Shaping a minibinder for a Bradyrhizobium head-closure protein

The target, a head-closure protein from Bradyrhizobium: MAINLDVLLQSPIFDFWAVDCTFVPLKSQPSASSYPGRGILNTYSTDVTALDGSLYSDQRTILDIRESEFAVLPMQNDHVIIPVDCNNVPKGEYQIVDAVSDGGGQTMLTIRKYETVI

The starting binder, three helices in 72 residues: SHELFNYLVKAFEKALEEAGIPNGEEILERFVEKLEKVMEEVEKKGLTKHEINRIIRKAARELAEEIEEEQQ

A model of the two together, with the target as the first chain:
């Protein structure tokens, strides 16, 4: 088999689900302008036990990216602009707080809403 | 969902044809069987797109490994 079946399926998966966004390469390319890209936007919950023993959910926002679509990969402390509300993620500017490659051509970006503090 | 399932089956069929891979119809049937099981699990568990992306890719890698073993 000359063609990697996993790689073969990544393009259709991203074409089906990815949303357009803007990457702000504050850390990865400090002198560069923002640039267009795309990723698969997700929210998931983690149960957290409070000190009184009660459970509550903590939500996280994930942006999966296809590494081959980037000349320089986004990294922790870059920003991402989500241009419209989608997939239960409000529009706005987000900070990348973690970036983890899966070793197979995709990177999972954990993002958090960026708030300016004086 | 049915839309993602149908989309991926058509995309994989076209790619197998373009690559000229022998026994493409059999390989496609095996992919469809794996994908059906994935979609059943997705519906049961309410998985996120992130999780579904990873599971579909795992199924594709497993199929590729099976095919390579058979060709050796």
């Amino acid at each position: 088999m000359a063609i990697n079946l996993d790689v073969l399926l990544q393009s259709p998966i991203f074409d089906f689900w990815a949303v357009d966004c803007t990457f702000v390469p504050l850390k990865s390319q400090p002198s560069a302008s923002s640039y267009p890209g795309r990723g698969i936007l997700n929210t998931y919950s983690t149960d957290v036990t409070a000190l009184d023993g009660s459970l509550y959910s903590d939500q996280r926002t994930i942006l999966d990216i296809r590494e081959s679509e980037f000349a320089v990969l986004p990294m922790q402390n870059d920003h991402v602009i989500i241009p419209v509300d989608c997939n239960n993620v409000p529009k706005g500017e987000y900070q990348i707080v973690d970036a983890v490659s899966d070793g197979g051509g995709q990177t999972m970006l954990t993002i958090r809403k960026y708030e300016t503090v004086i | 969902s049915h839309e993602l399932f149908n989309y991926l089956v058509k995309a994989f069929e076209k790619a197998l044809e373009e690559a000229g891979i022998p026994n493409g119809e059999e390989i496609l049937e095996r992919f469809v069987e794996k994908l059906e099981k994935v979609m059943e699990e997705v519906e049961k568990k309410g998985l996120t797109k992130h999780e579904i992306n990873r599971i579909i890719r795992k199924a594709a890698r497993e199929l590729a490994e099976e095919i390579e073993e058979e060709q050796q």

The site combines a largely hydrophobic helical stretch, from Leu5 to Trp17, with a more polar patch around Asn42, Asp64 and Gln106. Three-letter names always denote target residues, while binder residues are spelled out. All structures and binding effects here are computed, not measured. Each candidate is compared with the parent, the best design so far.

Problem: What happens with isoleucine 27 to threonine and isoleucine 52 to threonine? The former makes no lasting target contact, and the latter rests against Trp17.

Solution: Predicted affinity is essentially unchanged, so the parent stays. Threonine 52 still meets Trp17, suggesting that a smaller branched side chain suffices.

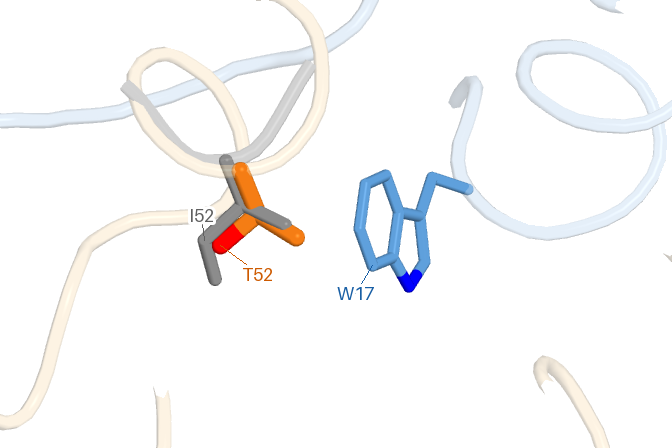
Isoleucine 52 to threonine beside Trp17, with the old side chain gray, the new one orange and target residues blue. Only one of the repeated predictions is pictured each time, with dashes for its possible hydrogen bonds; the discussion ignores those that don't recur across predictions.

Problem: How about alanine 15 to isoleucine and alanine 19 to glutamate? In the first helix, alanine 15 touches Leu8, while alanine 19 has no regular partner.

Solution: The pair is expected to enhance affinity, and this becomes the parent. Isoleucine reaches Leu8 and Leu9, and glutamate lies against Leu8. The longer side chains probably cover these greasy residues better, though their contributions cannot be separated.

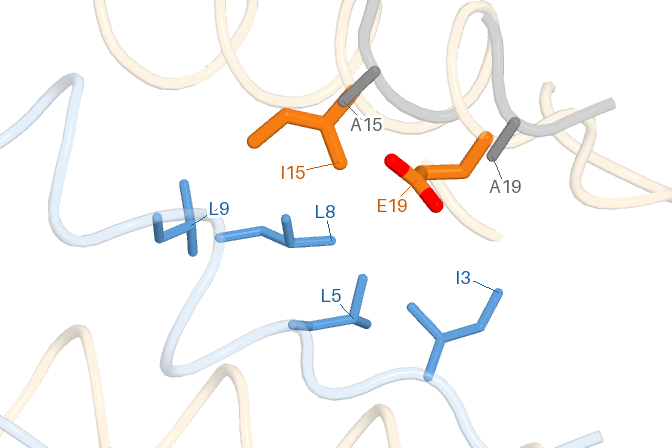
Alanine 15 to isoleucine and alanine 19 to glutamate near Leu8 and Leu9.

Problem: What follows from leucine 4 to asparagine and histidine 50 to arginine? The leucine contacts Phe16 and Trp17. The histidine, in the third helix, touches Met108 and hydrogen-bonds to Asn42 and Asp64.

Solution: This candidate is a far poorer predicted binder and is dropped. Arginine forms a salt bridge with Asp64, but asparagine loses Trp17. A polar group beside aromatic rings is the likelier culprit.

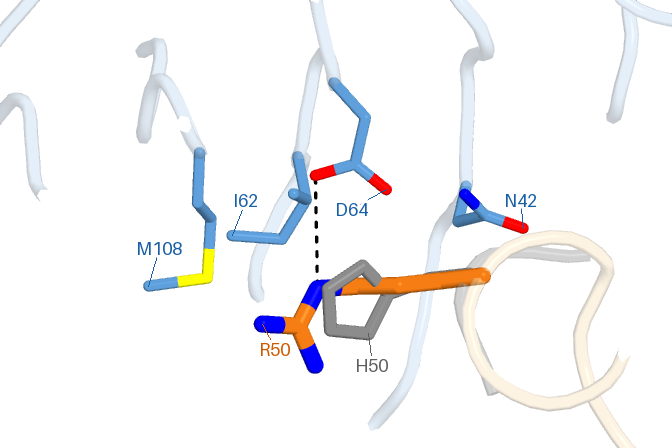
Histidine 50 to arginine among Asn42, Asp64 and Met108.

Problem: What about leucine 4 to alanine, with glutamate 19 to glycine? The old residues lean on Phe16 and Trp17, and on Leu8, respectively.

Solution: The design comes out behind in the prediction. Alanine still touches both rings but offers less surface, and glycine lets go of Leu8. Either loss could matter, as could glycine's tendency to loosen helices.

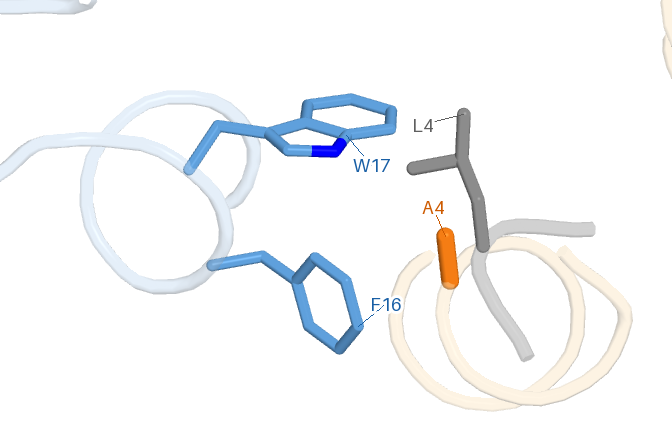
Leucine 4 to alanine beside Phe16 and Trp17.

Problem: How does threonine 48 to aspartate fare with histidine 50 to arginine? The threonine, in a loop, only brushes Asn42 and Thr43, while the histidine bonds to Asn42 and Asp64.

Solution: The prediction hardly moves, and the parent stands. Aspartate hydrogen-bonds to Tyr44 and arginine pairs with Asp64, but arginine 57 loses its salt bridge to Asp6. Arginine 50 seems tolerable, which points to asparagine 4 for the earlier setback.

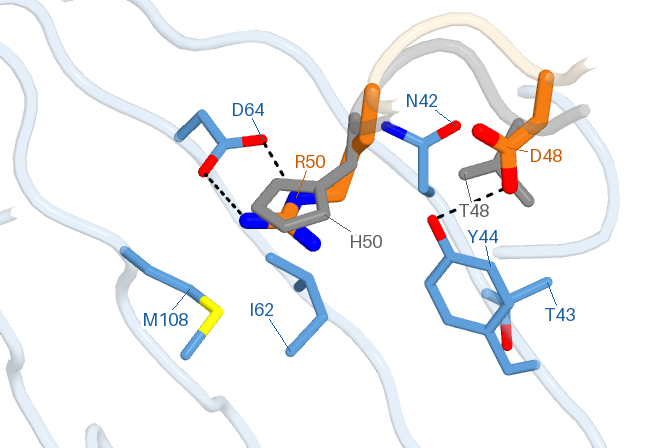
Threonine 48 to aspartate and histidine 50 to arginine near Tyr44 and Asp64.

Problem: What comes of asparagine 53 to histidine and leucine 63 to tyrosine? Both are in the third helix, the asparagine hydrogen-bonding to Gln106 and the leucine touching Leu5.

Solution: Together they are predicted to destabilize the complex severely. Histidine keeps the bond and adds Ile13 and Phe14, but tyrosine scarcely reaches Leu5, and first-helix contacts with Leu8 and Leu9 are lost. One or both rings may fit poorly.

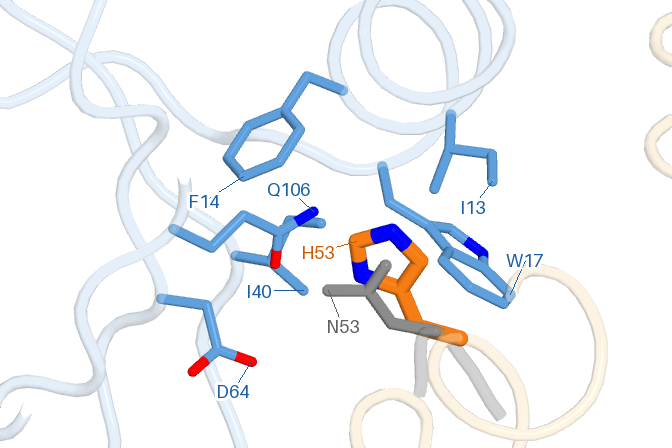
Asparagine 53 to histidine near Ile13, Phe14 and Gln106.

Problem: What is the effect of glutamate 3 to arginine and alanine 60 to tyrosine? The glutamate grazes Phe16, and the alanine sits against Leu5.

Solution: The candidate underperforms badly in silico. Arginine also just grazes Phe16, while tyrosine trades Leu5 for Leu9, which the binder's phenylalanine 31 no longer touches. The large ring probably crowds a tight spot.

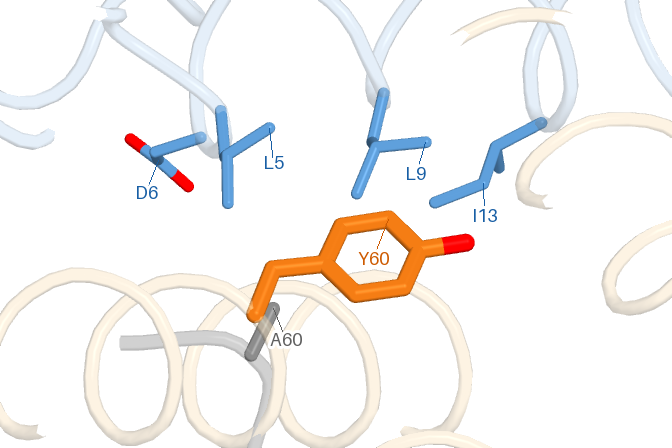
Alanine 60 to tyrosine near Leu5 and Leu9.

Problem: What if isoleucine 52 to threonine comes with glutamine 71 to asparagine? The isoleucine contacts Trp17, and the glutamine, near the binder's end, skims Met1.

Solution: This is a better predicted binder, and both substitutions carry forward. Threonine keeps Trp17, and asparagine has no consistent contact. The contacts do not explain the gain, and threonine 52 brought none in its earlier pairing.

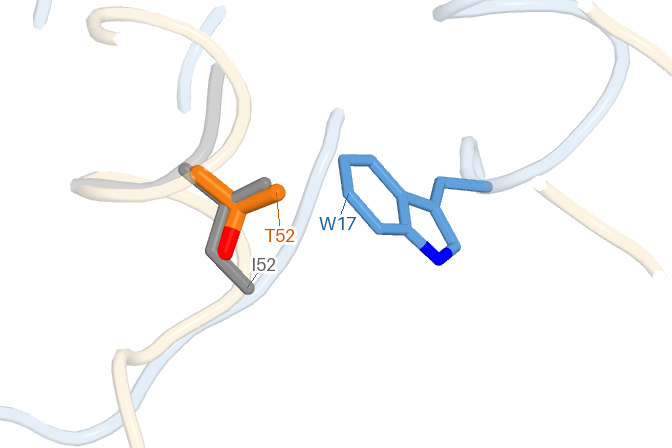
Isoleucine 52 to threonine against Trp17.

Problem: How do histidine 50 to arginine and arginine 57 to leucine combine? The histidine bonds to Asn42 and Asp64. Arginine 57 touches Asp6, Gln10 and Gln106, pairs with Asp102 and hydrogen-bonds to the Gly104 backbone.

Solution: Expected affinity holds about level, so neither is kept. Arginine 50 again pairs with Asp64, and leucine meets Asp6, Leu9, Gln10 and Ile13. Hydrophobic contact may compensate for the lost polar bonds.

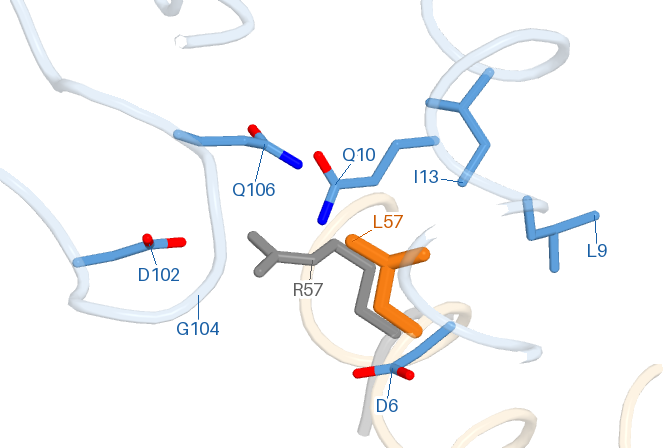
Arginine 57 to leucine among Leu9, Ile13 and Asp102.

Problem: What about glutamate 51 to glutamine with alanine 60 to tyrosine? The glutamate lightly touches Tyr44, and the alanine lies against Leu5 and Asp6.

Solution: The pair is expected to reduce affinity sharply. Glutamine leaves Tyr44, and tyrosine reaches Ile13 and bonds to the Leu9 backbone, but arginine 61 loses its salt bridge to Asp6. Both tyrosine 60 candidates fall far behind, suggesting that bulk is unwelcome here.

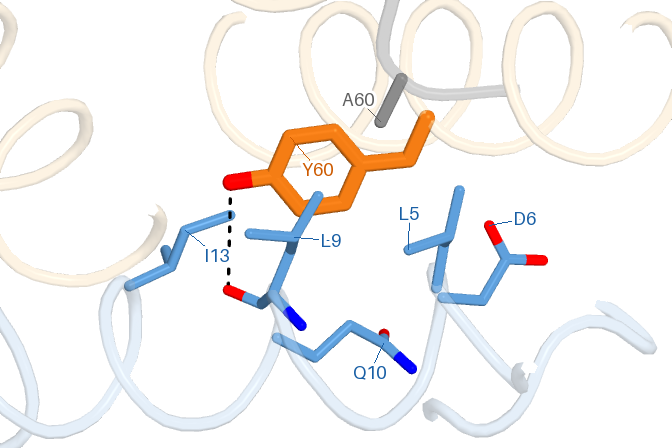
Alanine 60 to tyrosine near Asp6, Leu9 and Ile13.

Problem: What results from tyrosine 7 to isoleucine and lysine 49 to methionine? The tyrosine covers Pro12 and Phe16. The lysine lies along Trp17 and Ile40, with a backbone hydrogen bond to Asn42.

Solution: This design underperforms the parent in silico. Methionine preserves the lysine's contacts, whereas isoleucine loses Pro12. The missing ring or the missing charge could be responsible.

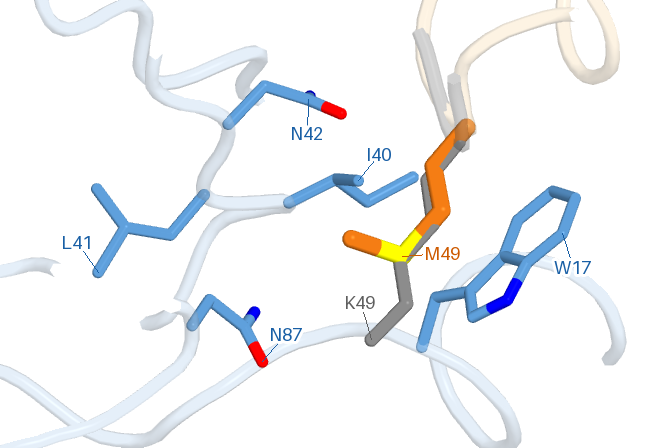
Lysine 49 to methionine beside Trp17, Ile40 and Asn42.

Problem: How does the binder respond to arginine 57 to asparagine and arginine 61 to tyrosine? The arginines form salt bridges with Asp102 and Asp6, respectively.

Solution: It comes out far behind in the prediction. Asparagine touches only Leu9, tyrosine meets Leu5 and Gly104, and the binder's phenylalanine 12 slips off Leu5 and Leu9. Leaving both aspartates without a positive partner is a plausible cause.

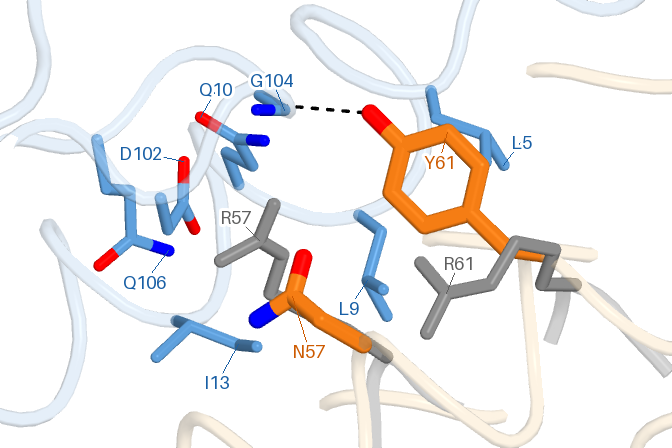
Arginine 57 to asparagine and arginine 61 to tyrosine near Leu5, Leu9 and Gly104.

Problem: What happens with proline 22 to methionine and histidine 50 to leucine? The proline lies in a loop without stable target contact, while the histidine bonds to Asn42 and Asp64 and touches Met108.

Solution: No real change is predicted, and the parent remains. Methionine finds no partner, and leucine keeps Met108 and the backbone bond to Asn42. The Asp64 bond is lost and appears dispensable.

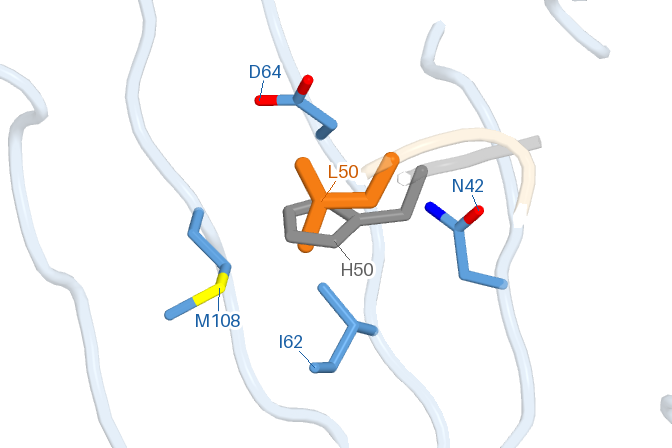
Histidine 50 to leucine near Asn42, Asp64 and Met108.

Problem: And proline 22 to methionine with lysine 49 to leucine? The proline is off the interface, and the lysine contacts Trp17, Ile40 and Asn42.

Solution: These are predicted to destabilize the complex. Methionine stays out of contact and leucine retains all the lysine's partners, so contacts give no explanation. Since methionine 22 seemed harmless before, losing lysine is the likelier cause.

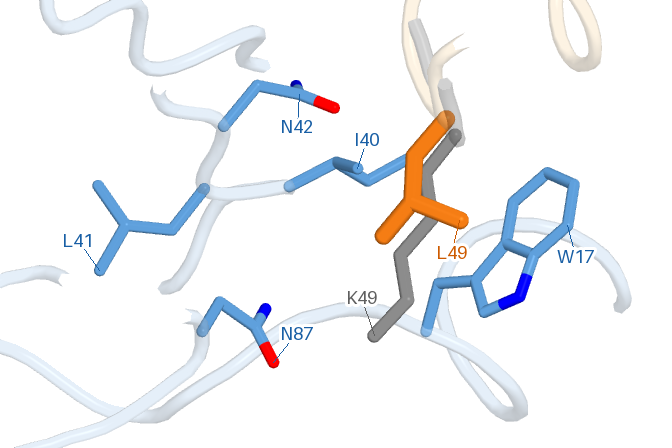
Lysine 49 to leucine beside Trp17 and Ile40.

Problem: What do alanine 60 to glycine and alanine 64 to serine do? Both alanines face Leu5, and alanine 60 also touches Asp6.

Solution: The candidate outperforms in silico and becomes the parent. Glycine makes only faint contact, while serine hydrogen-bonds to the backbone of Ile3 and Leu5. The hydroxyl may anchor the start of the target's helix, and glycine may make room, but neither is tested alone.

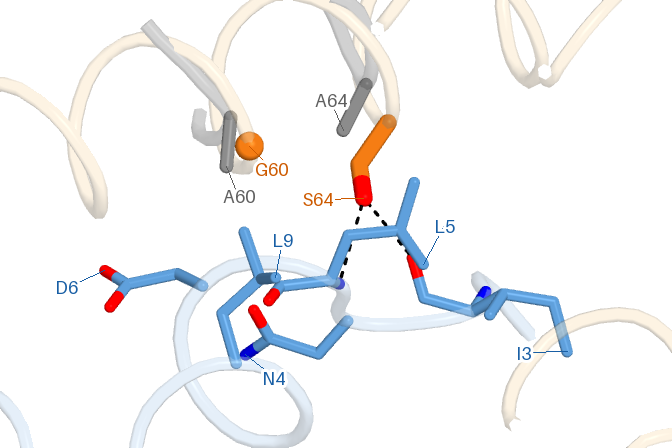
Alanine 60 to glycine and alanine 64 to serine near Ile3, Leu5 and Asp6.

Problem: How about tyrosine 7 to phenylalanine and glutamate 68 to alanine? The tyrosine rests on Pro12 and Phe16, the glutamate on Ala2.

Solution: Predicted binding is much the same, so the parent is retained. Phenylalanine keeps both partners and adds Asp15, while alanine loses Ala2. The ring seems to count for more than its hydroxyl.

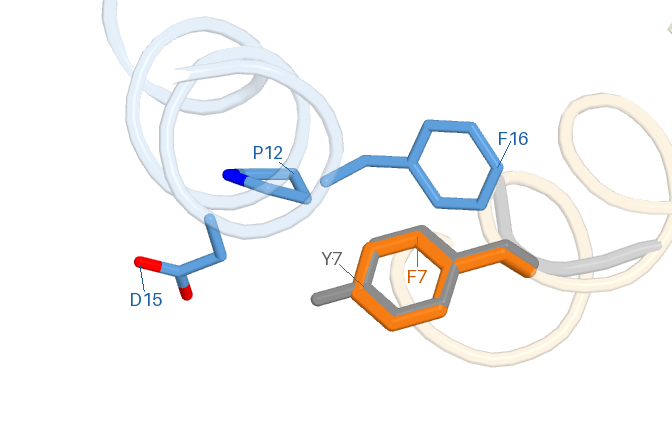
Tyrosine 7 to phenylalanine near Pro12, Asp15 and Phe16.

Problem: What follows from arginine 57 to histidine and arginine 61 to histidine? Both arginines now pair with Asp6, and arginine 57 also with Asp102.

Solution: The result is a much poorer predicted binder. Histidine 57 bonds to Gln106 and histidine 61 touches Leu5, but the salt bridges vanish. Shorter and mostly uncharged, histidine probably cannot satisfy the aspartates.

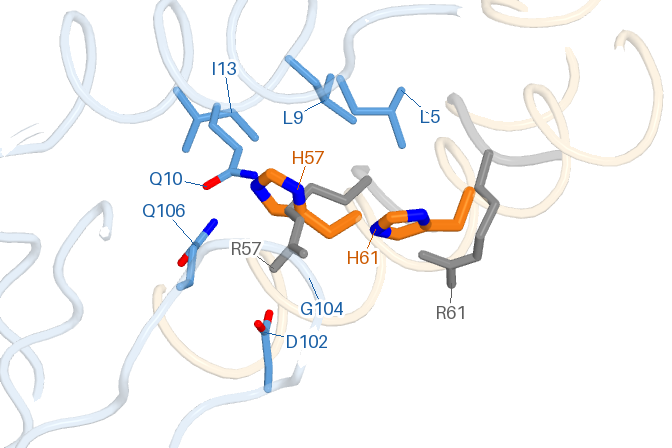
Arginines 57 and 61 to histidine near Leu5, Gln10 and Gln106.

Problem: What comes of leucine 4 to proline and glutamate 19 to serine? The leucine contacts Phe16 and Trp17, and the glutamate contacts Leu8.

Solution: A large drop in affinity is expected. Proline still meets both rings but may distort the first helix, and serine gives up Leu8 for a glancing touch on Ile3.

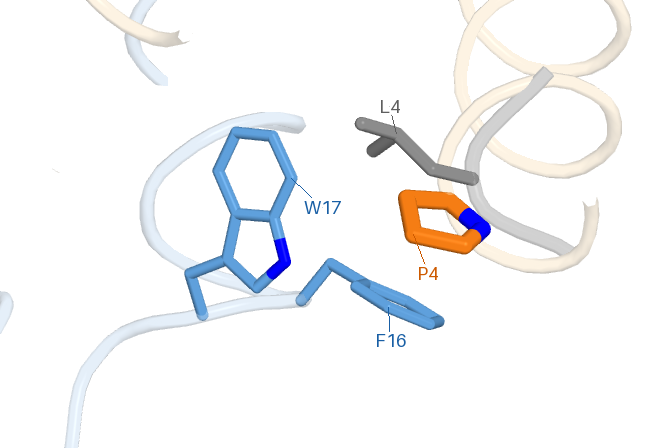
Leucine 4 to proline beside Phe16 and Trp17.

Problem: What about tyrosine 7 to isoleucine and serine 64 to tryptophan? The tyrosine covers Pro12 and Phe16, and the serine bonds to the backbone of Ile3 and Leu5.

Solution: This candidate falls well behind in the prediction. Isoleucine again misses Pro12. Tryptophan touches Met1, Ile3 and Leu5 without the hydrogen bonds, and leucine 63 loses Leu5, perhaps through crowding.

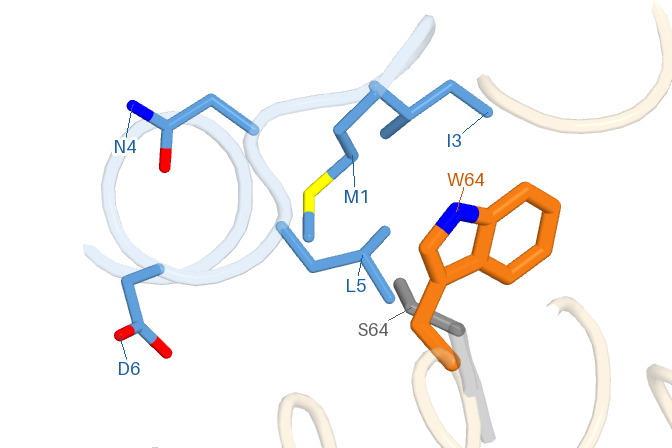
Serine 64 to tryptophan near Met1, Ile3 and Leu5.

The best design carries isoleucine 15, glutamate 19, threonine 52, glycine 60, serine 64 and asparagine 71. It far outperforms the start in silico, with a confidently modelled interface.

Its sequence: SHELFNYLVKAFEKILEEEGIPNGEEILERFVEKLEKVMEEVEKKGLTKHETNRIIRKAGRELSEEIEEENQ

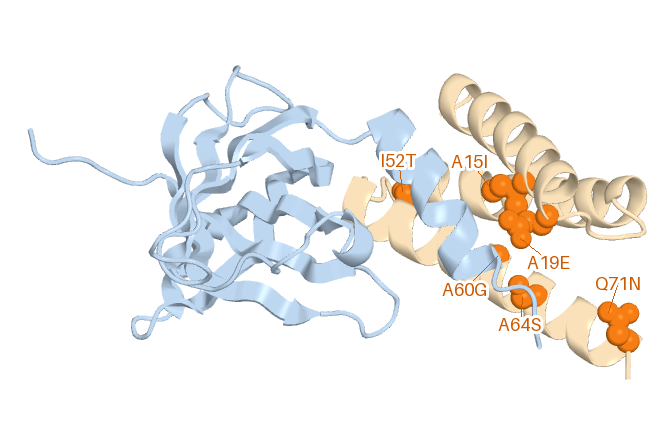
The final complex, with the target pale blue, the binder pale orange and side chains that differ from the start as orange spheres.

Although substitutions were only tried in pairs, the predictions favor a consistent pattern. The first helix should cover the target's hydrophobic stretch, with leucine 4 on Phe16 and Trp17, an aromatic ring at 7 over Pro12, and longer side chains at 15 and 19 on Leu8. In the third helix they favor lysine 49 along Trp17, positive charge facing Asp6, probably above all at 61, and small residues at 60 and 64, with serine bonding to the target's backbone. Position 50 appears flexible, and 57 accepts leucine when arginine occupies both 50 and 61. The predictions argue against shrinking leucine 4, making lysine 49 hydrophobic, removing arginines 57 and 61 together, or putting large rings near Leu5.